Client: The target is a transposase from Pseudomonadota, possibly just one domain of it: MIGIGPGTRVMVATRPVDFRKGPDALAALVSADYGGDAFSGVIYVFRAKRADRIKLIWWDGTGLCLMAKRLEQGGFKWPSIQDGVMRLSAAQLGALLEGLDWRRVHGGRRPQAPQIAG

The starting minibinder is: GPTYKIAKKGEKSPLSKDSTVIFKFIGKNIYIQFDTDEKRDIMFEVMKEVGVDVEIVELNGNKVLKANSKEFLEKGRSSEYSDMQELLKMEYQ

Backbone model:
Amino acid sequence: MIGIGPGTRVMVATRPVDFRKGPDALAALVSADYGGDAFSGVIYVFRAKRADRIKLIWWDGTGLCLMAKRLEQGGFKWPSIQDGVMRLSAAQLGALLEGLDWRRVHGGRRPQAPQIAG
Amino acid sequence: GPTYKIAKKGEKSPLSKDSTVIFKFIGKNIYIQFDTDEKRDIMFEVMKEVGVDVEIVELNGNKVLKANSKEFLEKGRSSEYSDMQELLKMEYQ
């Protein structure tokens, strides 16, 4: 579902955000709070106060994409809250999205290439 | 297959739990990709019922929903429709 090319970076905002923010507001938060660029192709990952929800935003070359997921049971395994963003590998992101312990994933240069419509 | 009835406000919907939904914004349109064809088809019927001009289109070999972004965001009186708007905006404390 998510297209990940060589060199794609994944950044997790470790402080919870207000998920009432829409995609434009989340993109603005990337630049305002983290000095990043939501249109760079970097995948930005956001958490809510509740651990069972996740949002991703990224620019895929033709559009601003937002992915949302809610786990039926349990919650995502979030990193400790700290300032700024934390980098994950594509394999670690895959584990995170499944609600698994991404810390146990060795992050070599293994490509992950889920595709999205677009 | 089974006939789907639009859920009333406050009823549980199959569209929100364990769903992965991707929203893509191009110009004034929103494209919505569901993790199953069944969920997409349910939302298609819900959007038609509430009067949103929605199409099923093919993007990169996937069938997705296409609608005007403003129209999609402004309408929502069913659980399925509210669930999709909630996934997009999420209102949690």
């Amino acid at each position: 579902m998510i297209g990940i090319g060589p060199g794609t970076r994944v950044m997790v905002a470790t402080r919870p955000v207000d998920f009432r923010k829409g995609p434009d507001a989340l993109a603005a938060l990337v630049s305002a709070d983290y000095g990043g660029d939501a249109f760079s192709g970097v995948i930005y990952v956001f958490r809510a106060k509740r651990a069972d929800r996740i949002k991703l935003i990224w620019w895929d070359g033709t559009g601003l994409c937002l992915m949302a997921k809610r786990l039926e049971q349990g919650g995502f395994k979030w990193p400790s809250i700290q300032d700024g963003v934390m980098r994950l590998s594509a394999a670690q992101l895959g584990a995170l999205l499944e609600g698994l312990d991404w810390r146990r994933v060795h992050g070599g240069r293994r490509p992950q290439a889920p595709q999205i419509a677009g | 297959g089974p006939t789907y009835k639009i859920a009333k406000k406050g009823e549980k919907s199959p569209l929100s739990k364990d769903s992965t939904v991707i929203f893509k914004f191009i110009g004034k349109n929103i494209y919505i990709q569901f993790d199953t064809d069944e969920k997409r088809d349910i939302m298609f019927e819900v959007m038609k019922e509430v009067g949103v001009d929605v199409e099923i289109v093919e993007l990169n070999g996937n069938k997705v929903l296409k609608a005007n972004s403003k129209e999609f965001l402004e309408k929502g009186r069913s659980s399925e429709y509210s669930d999709m708007q909630e996934l997009l905006k999420m209102e949690y404390q």

Consultant: Every structure and outcome here is computed rather than measured, with changes in binding reflecting how a structure prediction model rates each mutant's interface.

Client: What happens when the binder has histidine in place of Lys24, glutamate in place of Leu88 and aspartate in place of Glu91?

Consultant: It ranks far lower than the starting design, which stays the current lead. In that design, Lys24 on the first strand forms a salt bridge with target Asp60, while in the third helix Leu88 rests on target Pro23 and Leu66, and Glu91 on target Arg20. Putting a charge against a nonpolar patch could be costly, but the mutant has no reliable pose to check.

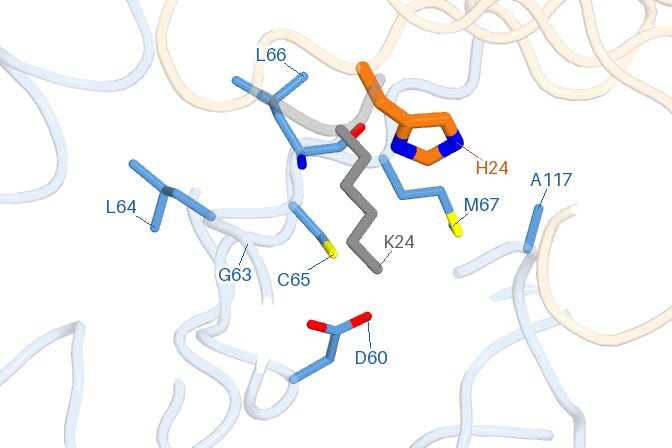
Histidine in place of Lys24, overlaid on the earlier pose near target Asp60 and Cys65, with the old side chain gray, the new one orange and target residues blue. Each close-up shows one of several predicted models, with close polar atoms joined by dashes; a bond that most other predictions lack is treated as absent in the text.

Client: And serine in place of Lys24, alone?

Consultant: That ranks far higher and becomes the current lead. Serine gives up the salt bridge and the hydrogen bond to target Thr62, and only grazes target Leu64 and Cys65. However, the pose shifts: binder Ser19 pairs its backbone with target Arg70, Thr20 meets target Lys69, and Met90 moves onto target Ala68. The gain probably comes from this rearrangement more than from serine's own contacts.

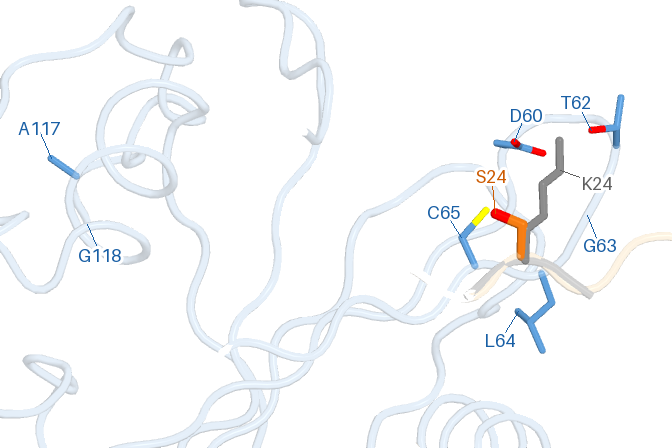
Serine in place of Lys24, with target Asp60, Thr62, Leu64 and Cys65.

Client: What about isoleucine in place of Phe23 and tryptophan in place of Met90?

Consultant: The pair ranks far lower, with no dependable pose. In the current lead, binder Phe23 lies against target Leu66 and shares backbone hydrogen bonding with it, while Met90 sits on target Ala68 and Arg70. Isoleucine may cover the leucine poorly, or tryptophan may be too bulky.

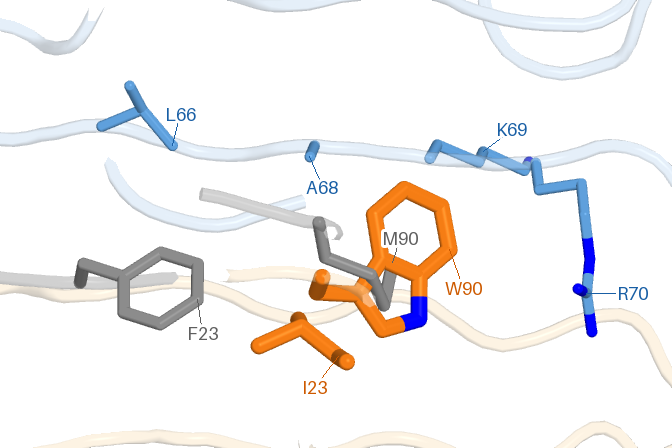
Isoleucine in place of Phe23 and tryptophan in place of Met90, with target Leu66, Ala68 and Arg70.

Client: Suppose we take tyrosine in place of Phe23, lysine in place of Tyr92 and methionine in place of Gln93?

Consultant: This mutant also ranks far lower, and its placement is uncertain. Tyrosine adds a polar hydroxyl to the ring that meets target Leu66. Lysine removes the ring lying on target Gly22, and the terminal Gln93 had a backbone link to target Phe19. Any of these changes could be responsible.

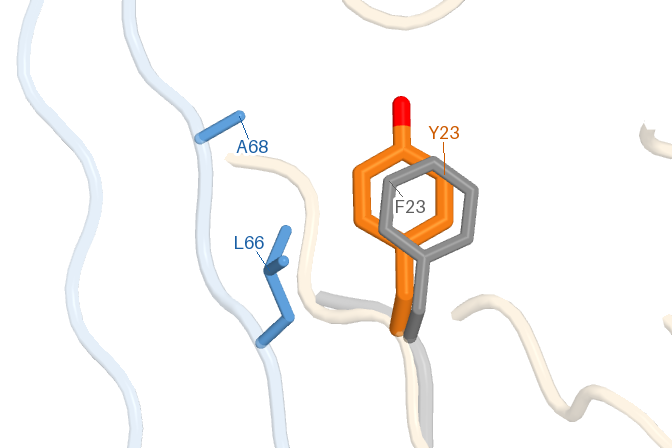
Tyrosine in place of Phe23, with target Leu66 and Ala68.

Client: How do valine in place of Asp35 and tryptophan in place of Gln93 fare?

Consultant: They rank far lower than the current lead. Asp35, in a loop, had no lasting contact, whereas valine reaches target Met1. Tryptophan lies against target Phe19, Arg53 and Arg70, but the backbone hydrogen bond to that phenylalanine disappears. The added contact evidently does not make up for whatever is disturbed.

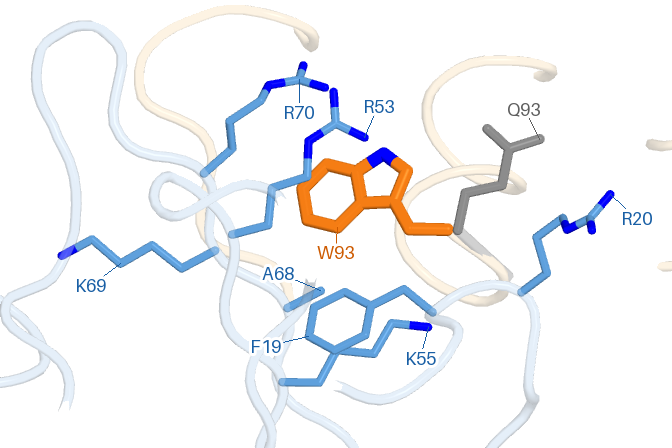
Tryptophan in place of Gln93, with target Phe19, Arg53 and Arg70.

Client: What of glutamine in place of Lys17, tryptophan in place of Phe23 and tyrosine in place of Phe34?

Consultant: Far lower is where that one ranks, without a trustworthy pose. Binder Lys17 had leaned on target Glu72, and Phe34, on the second strand, had no regular contact. Tryptophan may fit badly against target Leu66. Position 23 is a recurring suspect, though it has always changed in company.

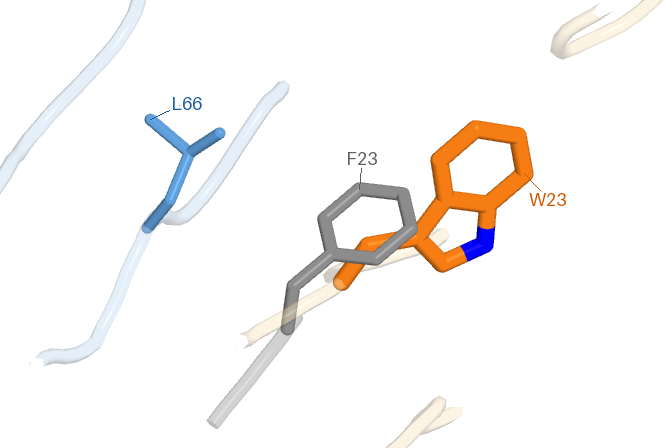
Tryptophan in place of Phe23, overlaid on the earlier pose beside target Leu66.

Client: And glycine in place of Ser16, tryptophan in place of Phe25 and tyrosine in place of Glu86?

Consultant: The mutant ranks lower. Tryptophan keeps Phe25's contact with target Pro23 and its backbone pairing with target Leu64, and also reaches target Leu66. But target Arg70 loses its salt bridge with binder Glu86 and a light touch from Ser16. Losing that charge pair is a plausible cause, though not an isolated one.

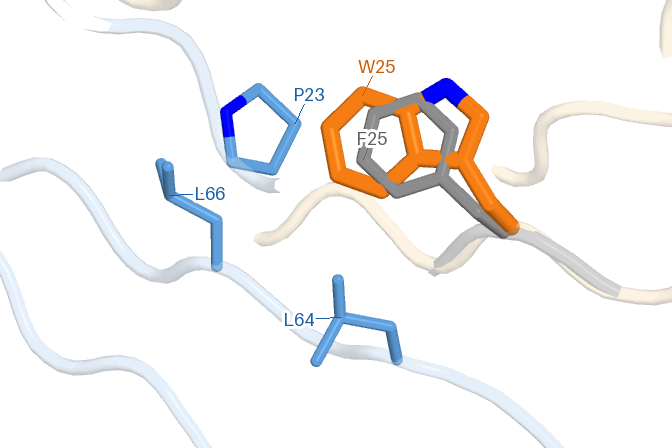
Tryptophan in place of Phe25, with target Pro23, Leu64 and Leu66.

Client: What about alanine in place of Lys17, lysine in place of Ser24 and lysine in place of Ser78?

Consultant: This ranks higher, so all three changes carry into the current lead. Lys24 regains its salt bridge with target Asp60 and hydrogen bond to target Thr62, and lies along target Gly63 and Cys65. Ala17 only brushes target Glu72, binder Asp18 gains contact with target Leu71, and position 78, in the second helix, stays off the target. Lysine may suit position 24 now that the pose has shifted, but the credit cannot be assigned.

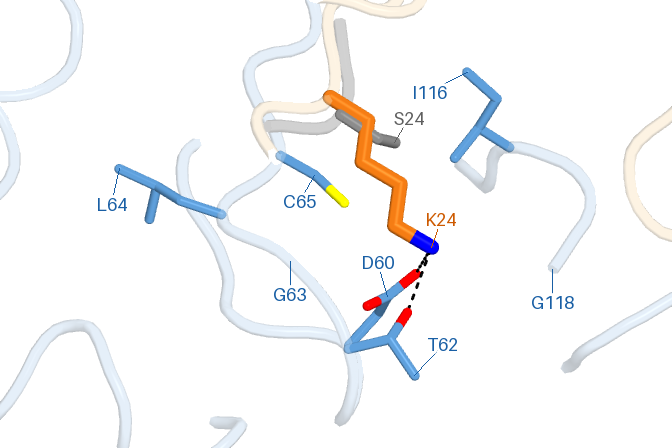
Lysine in place of Ser24, with target Asp60, Thr62, Gly63 and Cys65.

Client: Does aspartate in place of the binder's Lys70 matter?

Consultant: It ranks about the same and is not kept. Neither side chain at this spot in the second helix makes lasting contact with the target, which probably explains why reversing the charge does so little.

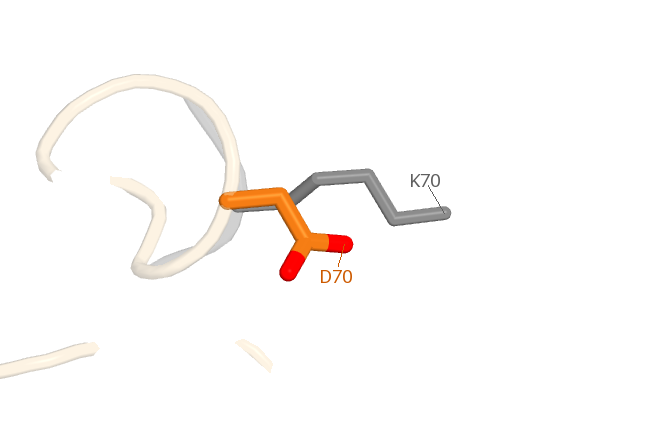
Aspartate in place of binder Lys70, with no target residue near enough to draw.

Client: How about phenylalanine in place of Met90 and isoleucine in place of Glu91?

Consultant: Together they rank higher and give us a new current lead. Phenylalanine covers target Ala68 and Arg70, as methionine did, but with a rigid, flat ring. Isoleucine keeps the backbone hydrogen bond to target Lys55 and adds nonpolar contact with target Pro23. Binder Gln93 also gains a backbone bond to that lysine. The third helix seems better seated, through either change or both.

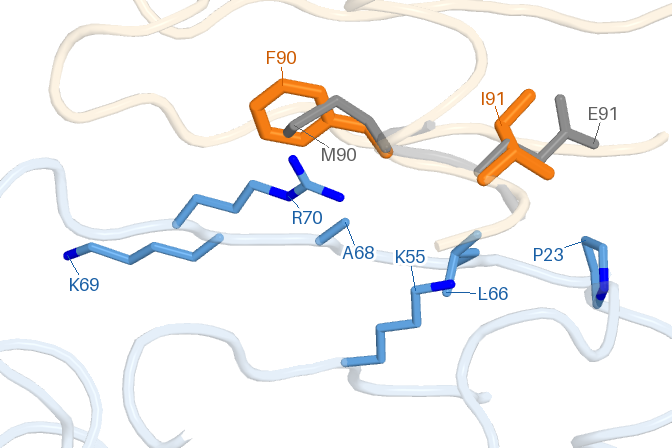
Phenylalanine in place of Met90 and isoleucine in place of Glu91, with target Pro23, Lys55, Ala68 and Arg70.

Client: And isoleucine in place of Val21, leucine in place of Lys24 and leucine in place of Phe90?

Consultant: That combination ranks far lower. Position 21 still pairs its backbone with target Ala68, but Leu24 cannot form the polar links to target Asp60 and Thr62. Leu90 keeps target Ala68 while losing target Arg70, and that arginine's backbone partner switches from binder Ser19 to Asp18. Several parts of the interface are disturbed together.

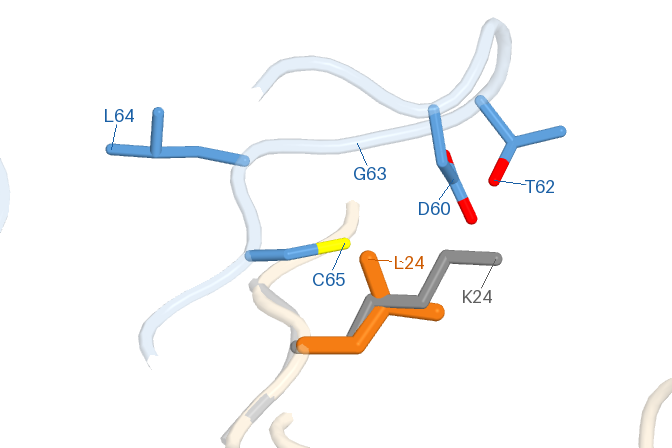
Leucine in place of Lys24, with target Asp60, Thr62, Gly63 and Cys65.

Client: What happens with histidine in place of Lys24 and alanine in place of Phe90?

Consultant: Again the mutant ranks far lower. Of lysine's partners, histidine retains only target Cys65. Alanine makes a backbone hydrogen bond to target Lys55 but no longer covers target Ala68 and Arg70, and binder Lys89 loses its backbone bond to that arginine. Shrinking position 90 may loosen the end of the helix.

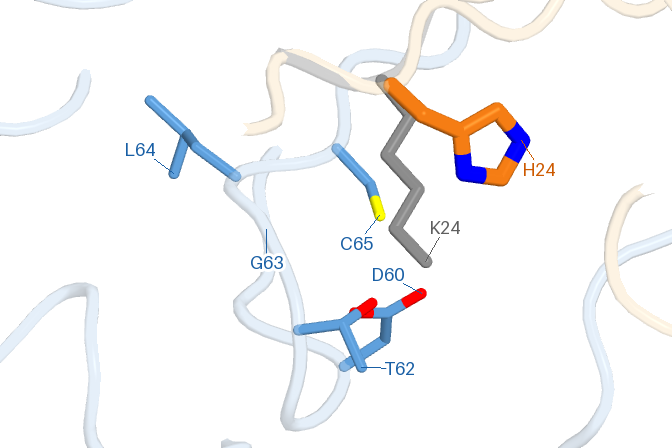
Histidine in place of Lys24, with target Asp60, Thr62 and Cys65.

Client: Glutamine in place of Lys12?

Consultant: The ranking is essentially unchanged, so lysine stays. Its salt bridge from a binder loop to target Glu72 disappears, and glutamine finds no replacement. That pairing seems dispensable, perhaps because water competes well for charges at the edge of an interface.

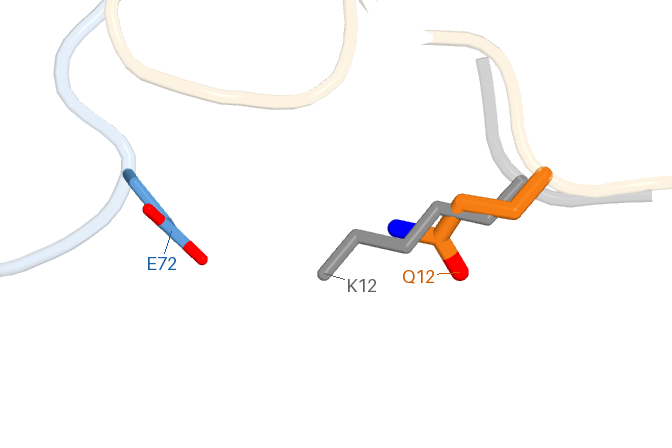
Glutamine in place of Lys12, with target Glu72.

Client: What about glutamine in place of Phe23, glutamate in place of Lys24 and leucine in place of Gln33?

Consultant: It ranks far lower, and no convincing pose emerges. Glutamine replaces the ring on target Leu66 with a polar group, and glutamate would bring a negative charge toward target Asp60. Either could hurt. Gln33, on the second strand, had only skimmed target Met1.

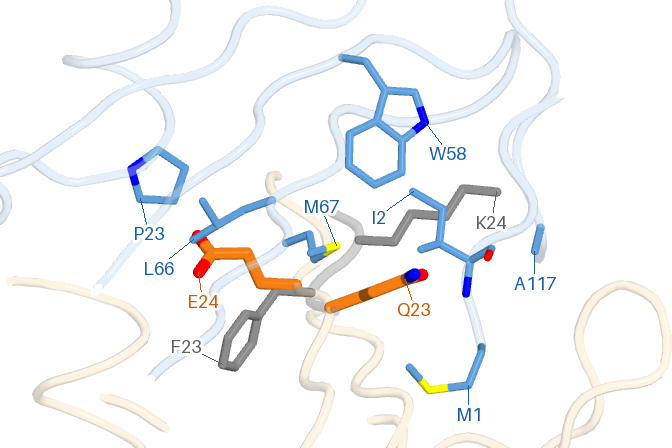
Glutamine in place of Phe23 and glutamate in place of Lys24, overlaid on the earlier pose near target Trp58, Leu66 and Met67.

Client: And glutamine in place of Ala17, methionine in place of Ile22 and histidine in place of Lys24?

Consultant: This one ranks about level with the current lead, which is retained. Gln17 makes only glancing contact, Met22 adds target Trp58 to its contact with target Met67, and His24 again keeps just target Cys65. New contacts, including binder Ile26 on target Thr62 and Ile91 on target Leu66, may compensate. So the salt bridge to target Asp60 is not essential, which casts more suspicion on position 90 in the leucine and alanine mutants.

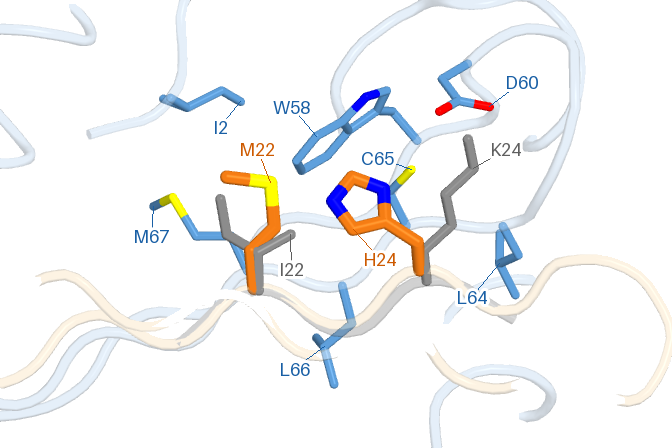
Methionine in place of Ile22 and histidine in place of Lys24, with target Trp58, Asp60, Cys65 and Met67.

Client: How do tryptophan in place of Asp18 and histidine in place of Phe23 do?

Consultant: They rank far lower. Tryptophan removes a like-charge encounter with target Glu72 and lies on it and target Leu71, while histidine keeps the backbone pairing and contact with target Leu66. Binder Lys12 loses its salt bridge and Lys24 sits less snugly. These contacts do not fully explain the drop, though a more polar ring may suit the leucine poorly.

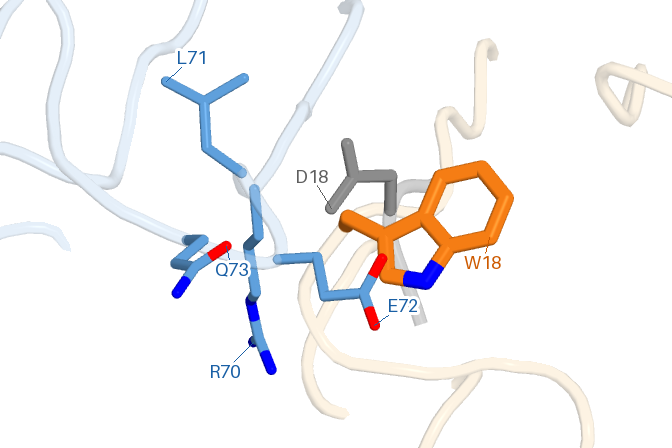
Tryptophan in place of Asp18, with target Arg70, Leu71 and Glu72.

Client: What does alanine in place of Thr20 do?

Consultant: It leaves the ranking about where it was and is not adopted. Threonine, on the first strand, touches target Met67 and Lys69, and alanine keeps only the lysine. The missing contact appears to contribute little.

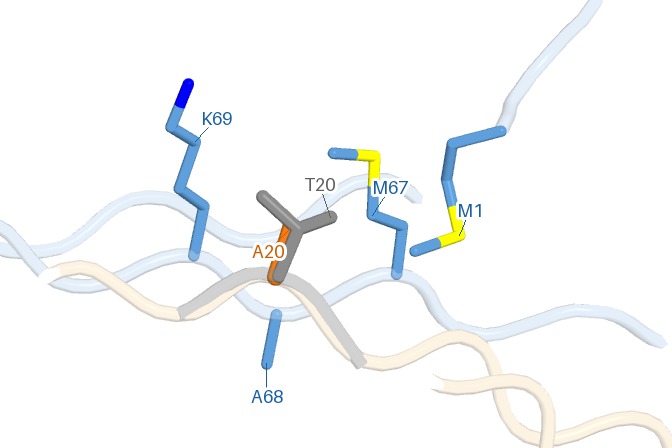
Alanine in place of Thr20, with target Met67 and Lys69.

Client: And threonine in place of Ile22?

Consultant: It ranks much the same, so isoleucine remains. Threonine is smaller and more polar, but it shares isoleucine's strand-friendly branching and still rests on target Met67.

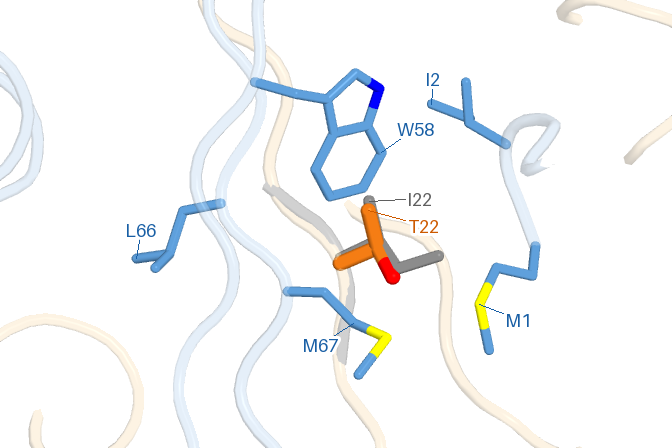
Threonine in place of Ile22, with target Trp58 and Met67.

Client: Which design comes out best, and what does this target want?

Consultant: The best has alanine in place of Lys17, lysine in place of Ser78, phenylalanine in place of Met90 and isoleucine in place of Glu91, with lysine restored at position 24. It ranks far higher than the start, with a confidently predicted interface: GPTYKIAKKGEKSPLSADSTVIFKFIGKNIYIQFDTDEKRDIMFEVMKEVGVDVEIVELNGNKVLKANSKEFLEKGRKSEYSDMQELLKFIYQ

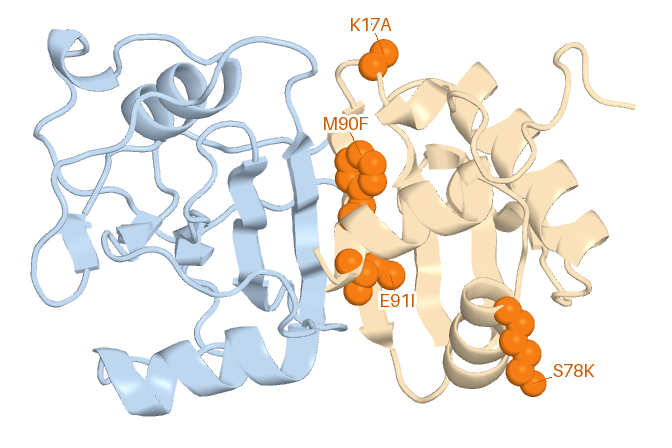
The final complex, with the target pale blue, the binder pale orange and side chains that differ from the start as orange spheres.

Consultant: The predictions favor a binder strand paired along the target's own, with the backbones of Ser19, Val21, Phe23 and Phe25 meeting target Arg70, Ala68, Leu66 and Leu64. They favor phenylalanine at position 23, since every mutant replacing it ranks far lower, although none changes it alone. Lysine at 24 complements target Asp60, but serine and histidine can serve in some settings. Binder positions 12, 20, 22 and 70 tolerate the single changes tried.

In the third helix, the favored arrangement is an acid at 86 facing target Arg70, phenylalanine at 90 over target Ala68 and Arg70, and a nonpolar side chain at 91 against target Pro23. Judging from combined changes, the things to avoid are polar groups against target Leu66, an acid facing target Asp60, alanine, leucine or tryptophan at binder position 90, and bulk added simply to gain contact.